# Mutations in a nanobody against a Savagea DUF1659 protein

The target is a DUF1659 domain-containing protein from Savagea, possibly a single domain of it: MMQFHFKRQTLKCTYENGLNDEGKEVFRSKTYANVNPEADAKSLRQVANALFSLSERALFQVETSQTSEIY

The starting nanobody, numbered sequentially along its chain, is: QVQLQESGGGLVQAGGSLRLSCAASERISSFFLMGWFRQGPGKEREFAAAILTIVGKTYYADSVKGRFTISRDNDKNTVYLQMNSLKPDDTAVYYCAATTRVSRRAIRSPSEYNYWGQGTQVTVSS

Here is the predicted structure of the unmutated complex.
């Protein structure tokens, strides 16, 4: 029987990284590999918020990506 | 309700290695942090290592950095502490701890962890 088999999940946190020479906002990202696939969206957001809670760089966006093999 | 069970302690010669295990009674994704604290003879309980259970980021006390490695196995609901290059000063009772509090202050502070194991003795002889 064919099934989805989890391979990996990432959490990508995008944050503000100052202004460029033209005065436009620059963003950067930090990606965490090997995310526990059992974590729900609330937990992922809470972890992202905690990781950036003391940073001067504001958290802009939180994304997750899952990859599965089919067999 | 939540149970944490340590294993893997024992007697080892200086320079040796041990691997501690902490099995949780529920999915480790339900915790924000899991970690290891230790209490040597006549000393207060001190931070050794912690892991953010969802993203796998690790934290270490300066005294163990480079020698100890914390890791997790989500499928087995278990956190490990690999202890290499052991010294007599590493002799202590090692406690597994966990917390659901979402705070970076929780990482190194024993008062922020609300679930504790019974402890496992590690003795390092010269």
């Amino acid at each position: 029987m064919m099934q989805f088999h989890f391979k990996r999940q990432t959490l990508k946190c995008t944050y503000e990284n100052g202004l460029n020479d033209e005065g436009k906002e620059v963003f950067r990202s930090k990606t965490y590999a090997n995310v526990n696939p059992e974590a729900d969206a609330k937990s992922l957001r809470q972890v992202a918020n905690a990781l950036f809670s003391l940073s001067e760089r504001a958290l802009f966006q939180v994304e997750t990506s899952q990859t599965s093999e089919i067999y | 309700q939540v149970q944490l069970q340590e294993s893997g302690g024992g007697l080892v010669q200086a320079g040796g290695s041990l691997r501690l295990s902490c099995a949780a009674s529920e999915r480790i994704s339900s915790f924000f942090l899991m970690g290891w604290f230790r209490q040597g003879p006549g000393k207060e309980r001190e931070f050794a290592a912690a892991i953010l259970t969802i993203v796998g980021k690790t934290y270490y006390a300066d005294s163990v950095k480079g020698r100890f490695t914390i890791s997790r196995d989500n499928d087995k609901n278990t956190v490990y502490l690999q202890m290499n290059s052991l010294k007599p000063d590493d002799t202590a009772v090692y406690y597994c701890a966990a917390t659901t509090r979402v705070s970076r202050r929780a990482i190194r502070s024993p008062s922020e962890y609300n679930y504790w194991g019974q402890g496992t003795q590690v003795t390092v002889s010269s």

All structures are computed, and every statement about binding rests on a prediction of interface quality rather than a measurement.

Mutant 1. S29→N/I54→Q/V55→N/R104→V is predicted to be strongly deleterious. In the parent sequence, CDR1 residue S29 hydrogen-bonds to target E38, and CDR3 residue R104 lies against target A50 and L54. In CDR2, I54 and V55 cover target A39, V47 and Y32. The mutant cannot be placed reliably, perhaps because polar amides suit that largely nonpolar surface poorly.

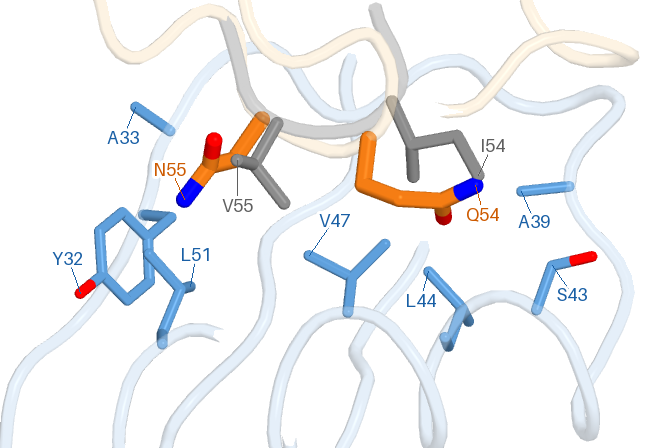
I54→Q and V55→N laid onto the parent's pose near target Y32, A39 and V47, with old side chains gray, new ones orange and target residues blue. These views use one predicted model apiece and draw its polar contacts as dashes; the description keeps to bonds found in a majority of the models.

Mutant 2. With L33→S/V55→I/K57→I, predicted affinity is higher, and this becomes the parent sequence. In CDR2, I55 keeps target V47 and exchanges Y32 for L51. I57 meets target Y32 and L51, replacing a lysine that sat near the like charge of target K30. Relieved repulsion and added nonpolar contact plausibly help, although neither is isolated. Binder position 33 makes no lasting contact before or after.

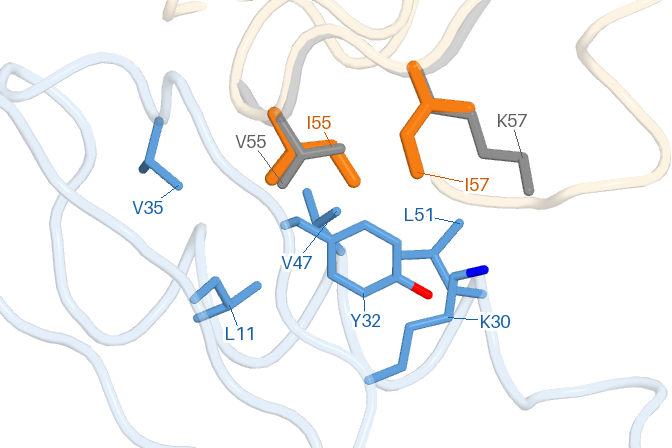
V55→I and K57→I beside target K30, Y32, V47 and L51.

Mutant 3. F32→R/I57→L/S103→V is predicted to bind worse. The CDR1 phenylalanine rests on V47 and A50 of the target helix, whereas arginine hydrogen-bonds to target S43 and Q46. Binder L57 only grazes target Y32, and V103 loses serine's marginal contact with target A50. The new hydrogen bonds seem not to repay the lost nonpolar contacts.

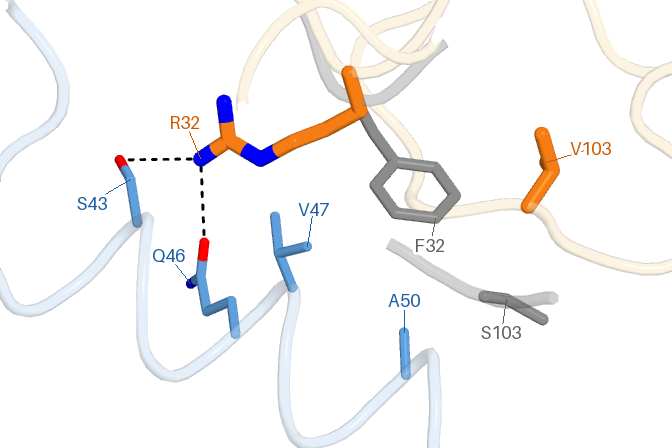
F32→R and S103→V near target S43, Q46, V47 and A50.

Mutant 4. R104→M is predicted to be beneficial and joins the parent sequence. The CDR3 arginine touches target L51 and hydrogen-bonds to its backbone. Methionine gives up that bond but covers both A50 and L51, suggesting that a long, uncharged side chain better suits this hydrophobic helix face.

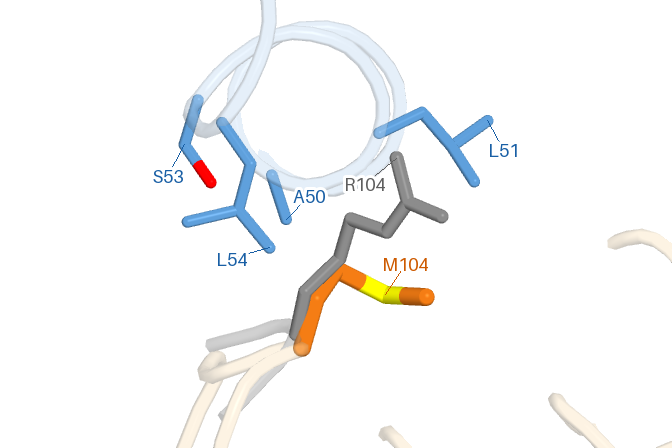
R104→M beside target A50 and L51.

Mutant 5. R27→T is predicted to be neutral, so the parent sequence stands. The CDR1 salt bridge to target E38 becomes a hydrogen bond. Binder S29 loses its own bond to E38 and meets target N36, while binder I54 reaches target S43. The salt bridge appears dispensable.

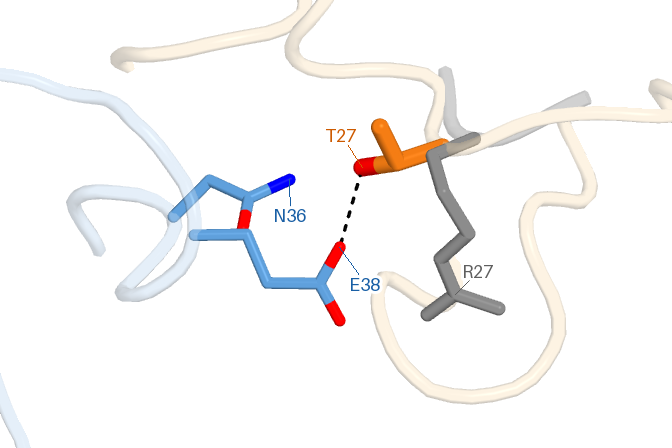
R27→T near target N36 and E38.

Mutant 6. R27→K leaves predicted affinity essentially unchanged and is not retained. Lysine preserves the salt bridge and also leans against target E38, while binder S29 again loses its hydrogen bond. Either cation seems to serve equally well.

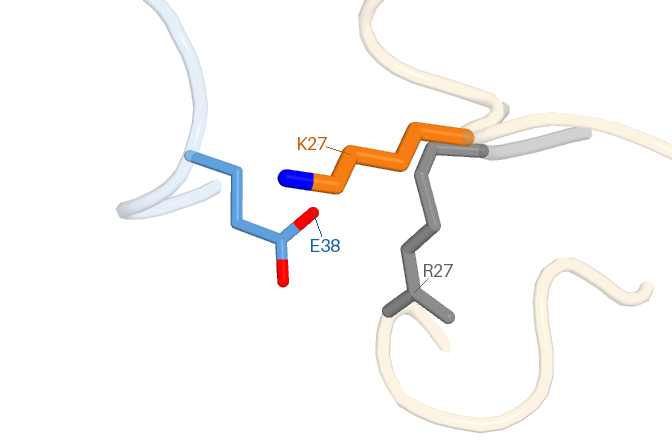
R27→K beside target E38.

Mutant 7. Predicted affinity is much lower with L52→K. This CDR2 leucine only brushes target L51, and lysine makes no persistent contact. Elsewhere, binder D75 approaches the like charge of target E38, and S29 loses its bond to it. The small direct loss hardly explains the outcome; leucine may help support the loop.

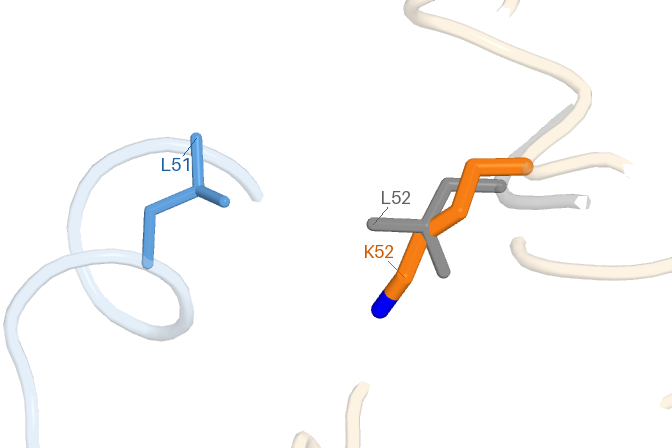
L52→K near target L51.

Mutant 8. R27→H/I57→Y/R105→K is predicted to be deleterious. H27 touches target E38 without a salt bridge, and binder S29 trades its bond to E38 for contact with target N36 and A39. Y57 keeps target Y32 and hydrogen-bonds to K30, while K105 in CDR3 sits more firmly on target L54. With several contacts gained, the cause of the decline is unclear.

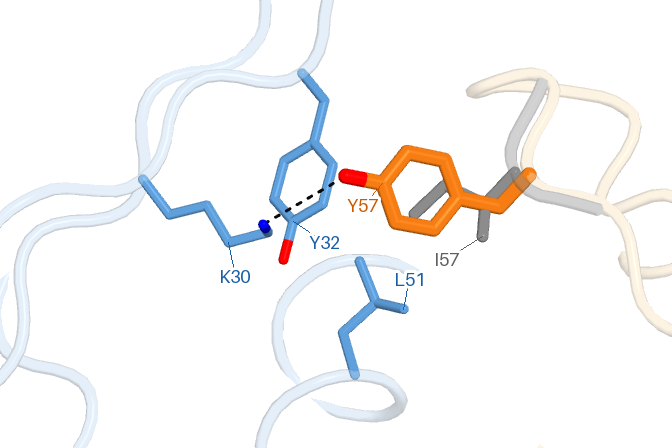
I57→Y beside target K30, Y32 and L51.

Mutant 9. I54→G is predicted to bind worse. The backbone hydrogen bond to target N36 survives, but the side-chain contacts with target A39 and V47 vanish. Binder D75 also nears target E38, and S29 loses its bond there. The backbone pairing apparently works best with a side chain filling the adjacent space.

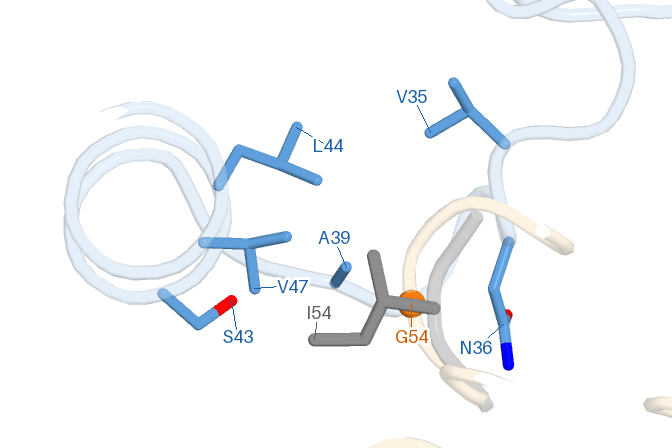
I54→G near target N36, A39 and V47.

Mutant 10. R27→L/S29→A/I54→V/R105→M is predicted to bind better and becomes the parent sequence. L27 lies against target E38, and A29 nestles among target N36, E38 and A39, replacing a salt bridge and a hydrogen bond. V54 retains isoleucine's contacts, and M105 settles onto target L54, which arginine only skimmed. Close nonpolar fit may outweigh exposed polar bonds, though no single mutation can be credited.

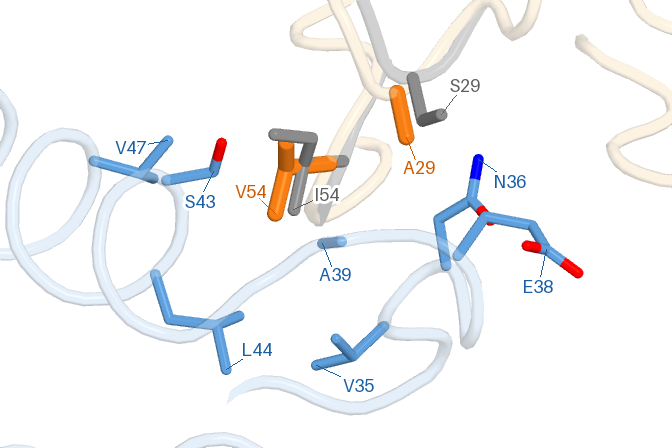
I54→V and S29→A beside target N36, E38, A39 and V47.

Mutant 11. For A29→Y/L52→W/Y59→W/M104→S, predicted affinity is far lower. Y29 hydrogen-bonds to the backbone of target E38 but leaves N36. W52 reaches target A50 and L51, which S104 abandons for L54, and W59 shifts its faint contact from L51 to L54. Binder L27 loses target E38 as D75 approaches it. The bulky rings may displace the loops, and shortening M104 may add to the cost.

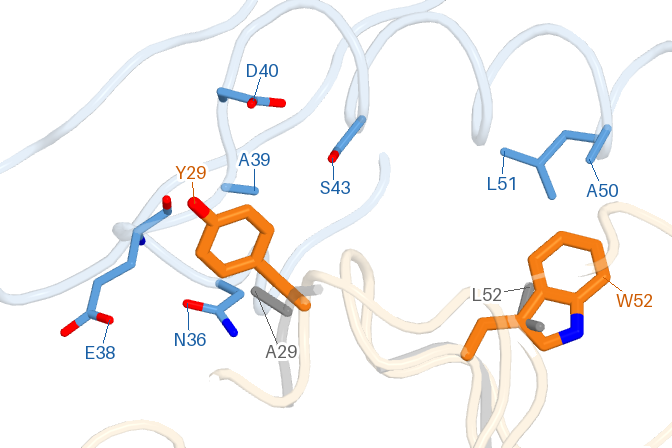
A29→Y and L52→W near target N36, E38, A39, A50 and L51.

Mutant 12. L52→I/I55→L/I57→F/V102→L is predicted to be deleterious. I52 brushes target V47 instead of L51, L55 adds target L11, F57 keeps target Y32 and L51, and L102 in CDR3 keeps target Q46. Binder M104 loses target A50. These modest changes do not clearly explain the result, but side-chain shape may matter as well as hydrophobicity.

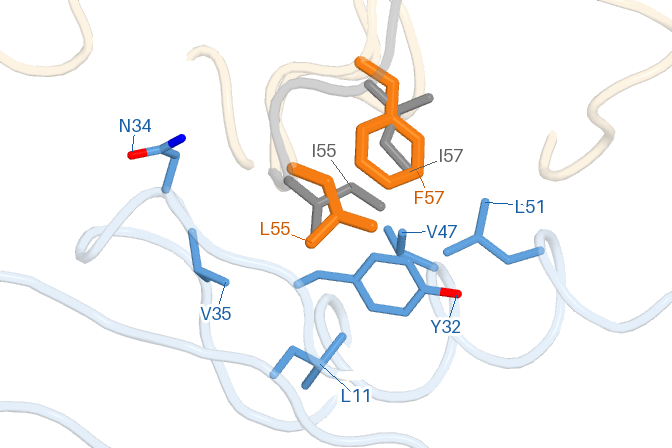
I55→L and I57→F beside target L11, Y32, V47 and L51.

Mutant 13. L27→V/A29→L/F32→Q/L52→I is predicted to bind far worse, and no dependable complex emerges. Glutamine removes the ring that covers target V47 and A50, while leucine may crowd the target N36–A39 loop where alanine fits. The shares of these and the other two mutations cannot be separated.

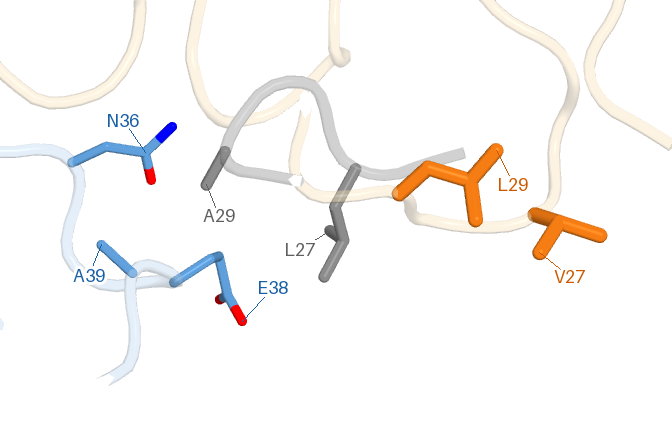
A29→L and L27→V laid onto the parent's pose near target N36, E38 and A39.

Mutant 14. Predicted affinity is much lower for L27→F/F32→A/I57→L/Y59→F. F27 still meets target E38, but A32 loses target V47 and A50. L57 keeps only a trace of contact with target L51, F59 loses its own, and binder V102 leaves target Q46. Coverage of the helix thins at several points, probably most seriously at binder position 32.

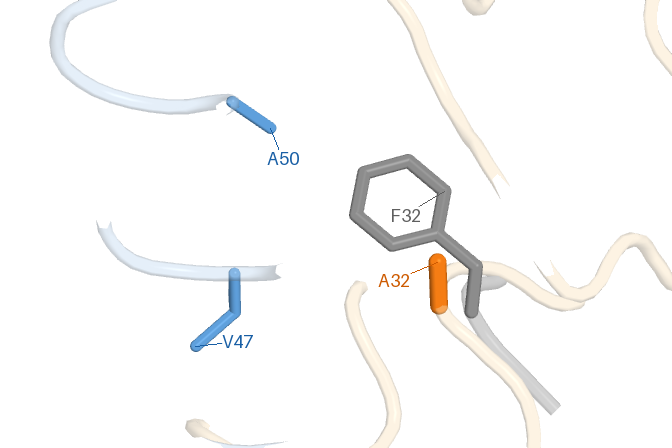
F32→A near target V47 and A50.

Mutant 15. F32→P alone is predicted to be strongly deleterious, leaving no trustworthy binding geometry. Proline removes the aromatic contact with target V47 and A50 and also constrains the CDR1 backbone. Either effect could contribute, but the result agrees with the other replacements of this phenylalanine.

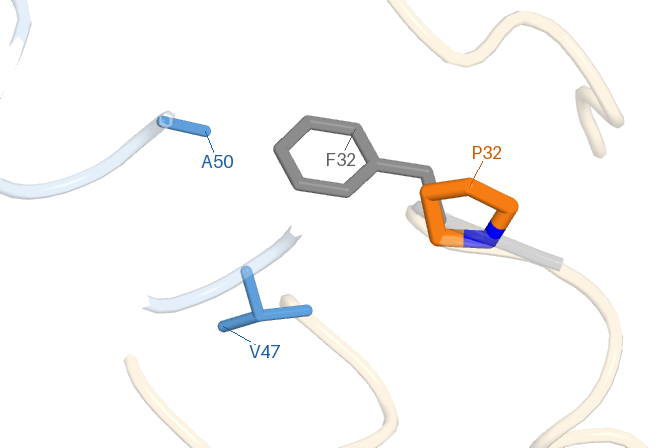
F32→P laid onto the parent's pose beside target V47 and A50.

Mutant 16. L27→D/F32→R/T53→K/I55→M is predicted to bind much worse, and its position on the target is uncertain. The F32 ring is again removed, and methionine replaces the isoleucine on target V47 and L51. Aspartate could repel target E38, while lysine adds bulk and charge where CDR2 threonine just reaches target N36. Any of these might contribute.

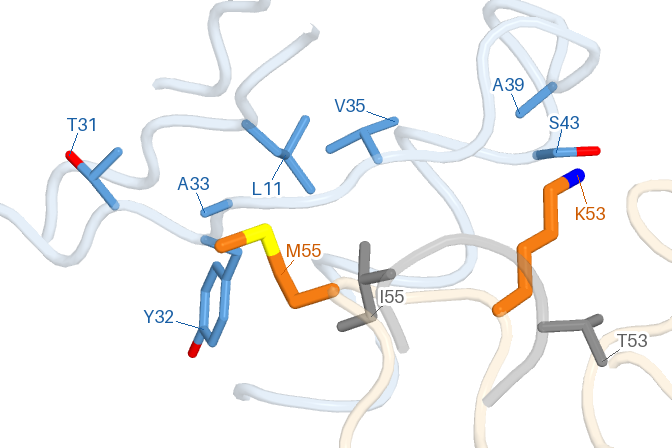
I55→M and T53→K laid onto the parent's pose near target L11, Y32, V35 and A39.

Mutant 17. With L27→R/V54→I/I57→T/M104→R, predicted affinity is lower. R27 restores the salt bridge to target E38, and I54 matches valine's contacts. R104 regains its bond to the backbone of target L51 but loses A50, T57 only grazes target Y32, and binder A29 leaves target A39. As mutant 4 suggests, the recovered polar bonds may be worth less than the nonpolar contacts surrendered.

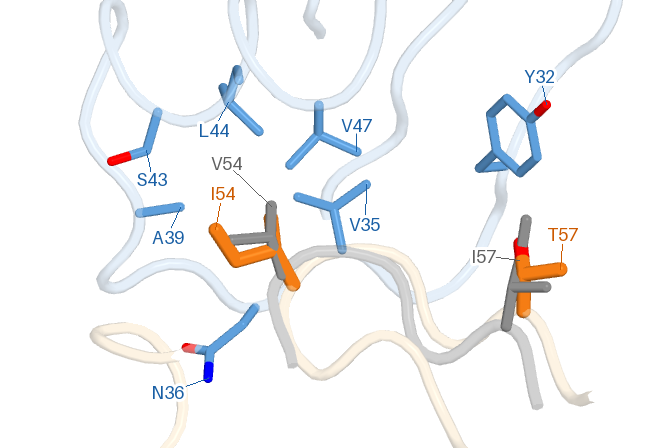
V54→I and I57→T near target Y32, N36, A39 and V47.

The best design overall is mutant 10, which also carries the mutations of mutants 2 and 4. It is predicted to bind far better than the starting nanobody, with moderate confidence in the modelled interface. Its sequence is: QVQLQESGGGLVQAGGSLRLSCAASELIASFFSMGWFRQGPGKEREFAAAILTVIGITYYADSVKGRFTISRDNDKNTVYLQMNSLKPDDTAVYYCAATTRVSMMAIRSPSEYNYWGQGTQVTVSS

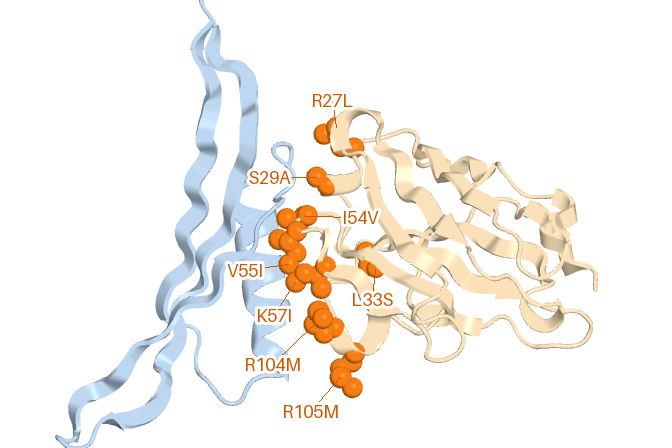
The final complex, with the target pale blue, the binder pale orange and side chains that differ from the start shown as orange spheres.

The predictions favor a binder that covers the target's helix face, V47, A50, L51 and L54, with nonpolar side chains. On the binder, this means phenylalanine at 32, isoleucines at 55 and 57, the latter also reaching target Y32, and methionine at 104. M105 and V102 extend the contact to target L54 and Q46, though neither is tested alone.

At the target's N34–A39 loop, the predictions favor valine or isoleucine at binder position 54, whose backbone pairs with target N36. Framework residues R72 and N74, never varied, hydrogen-bond to the N34 backbone and to N36. Small A29 fits this loop, and binder position 27 tolerates several chemistries without needing a salt bridge to target E38.

The predictions most clearly disfavor proline at binder position 32, lysine at 52 and glycine at 54. On evidence from combined mutations, they also argue against other replacements of F32, bulky residues at 29, and giving up nonpolar coverage of the helix for extra hydrogen bonds.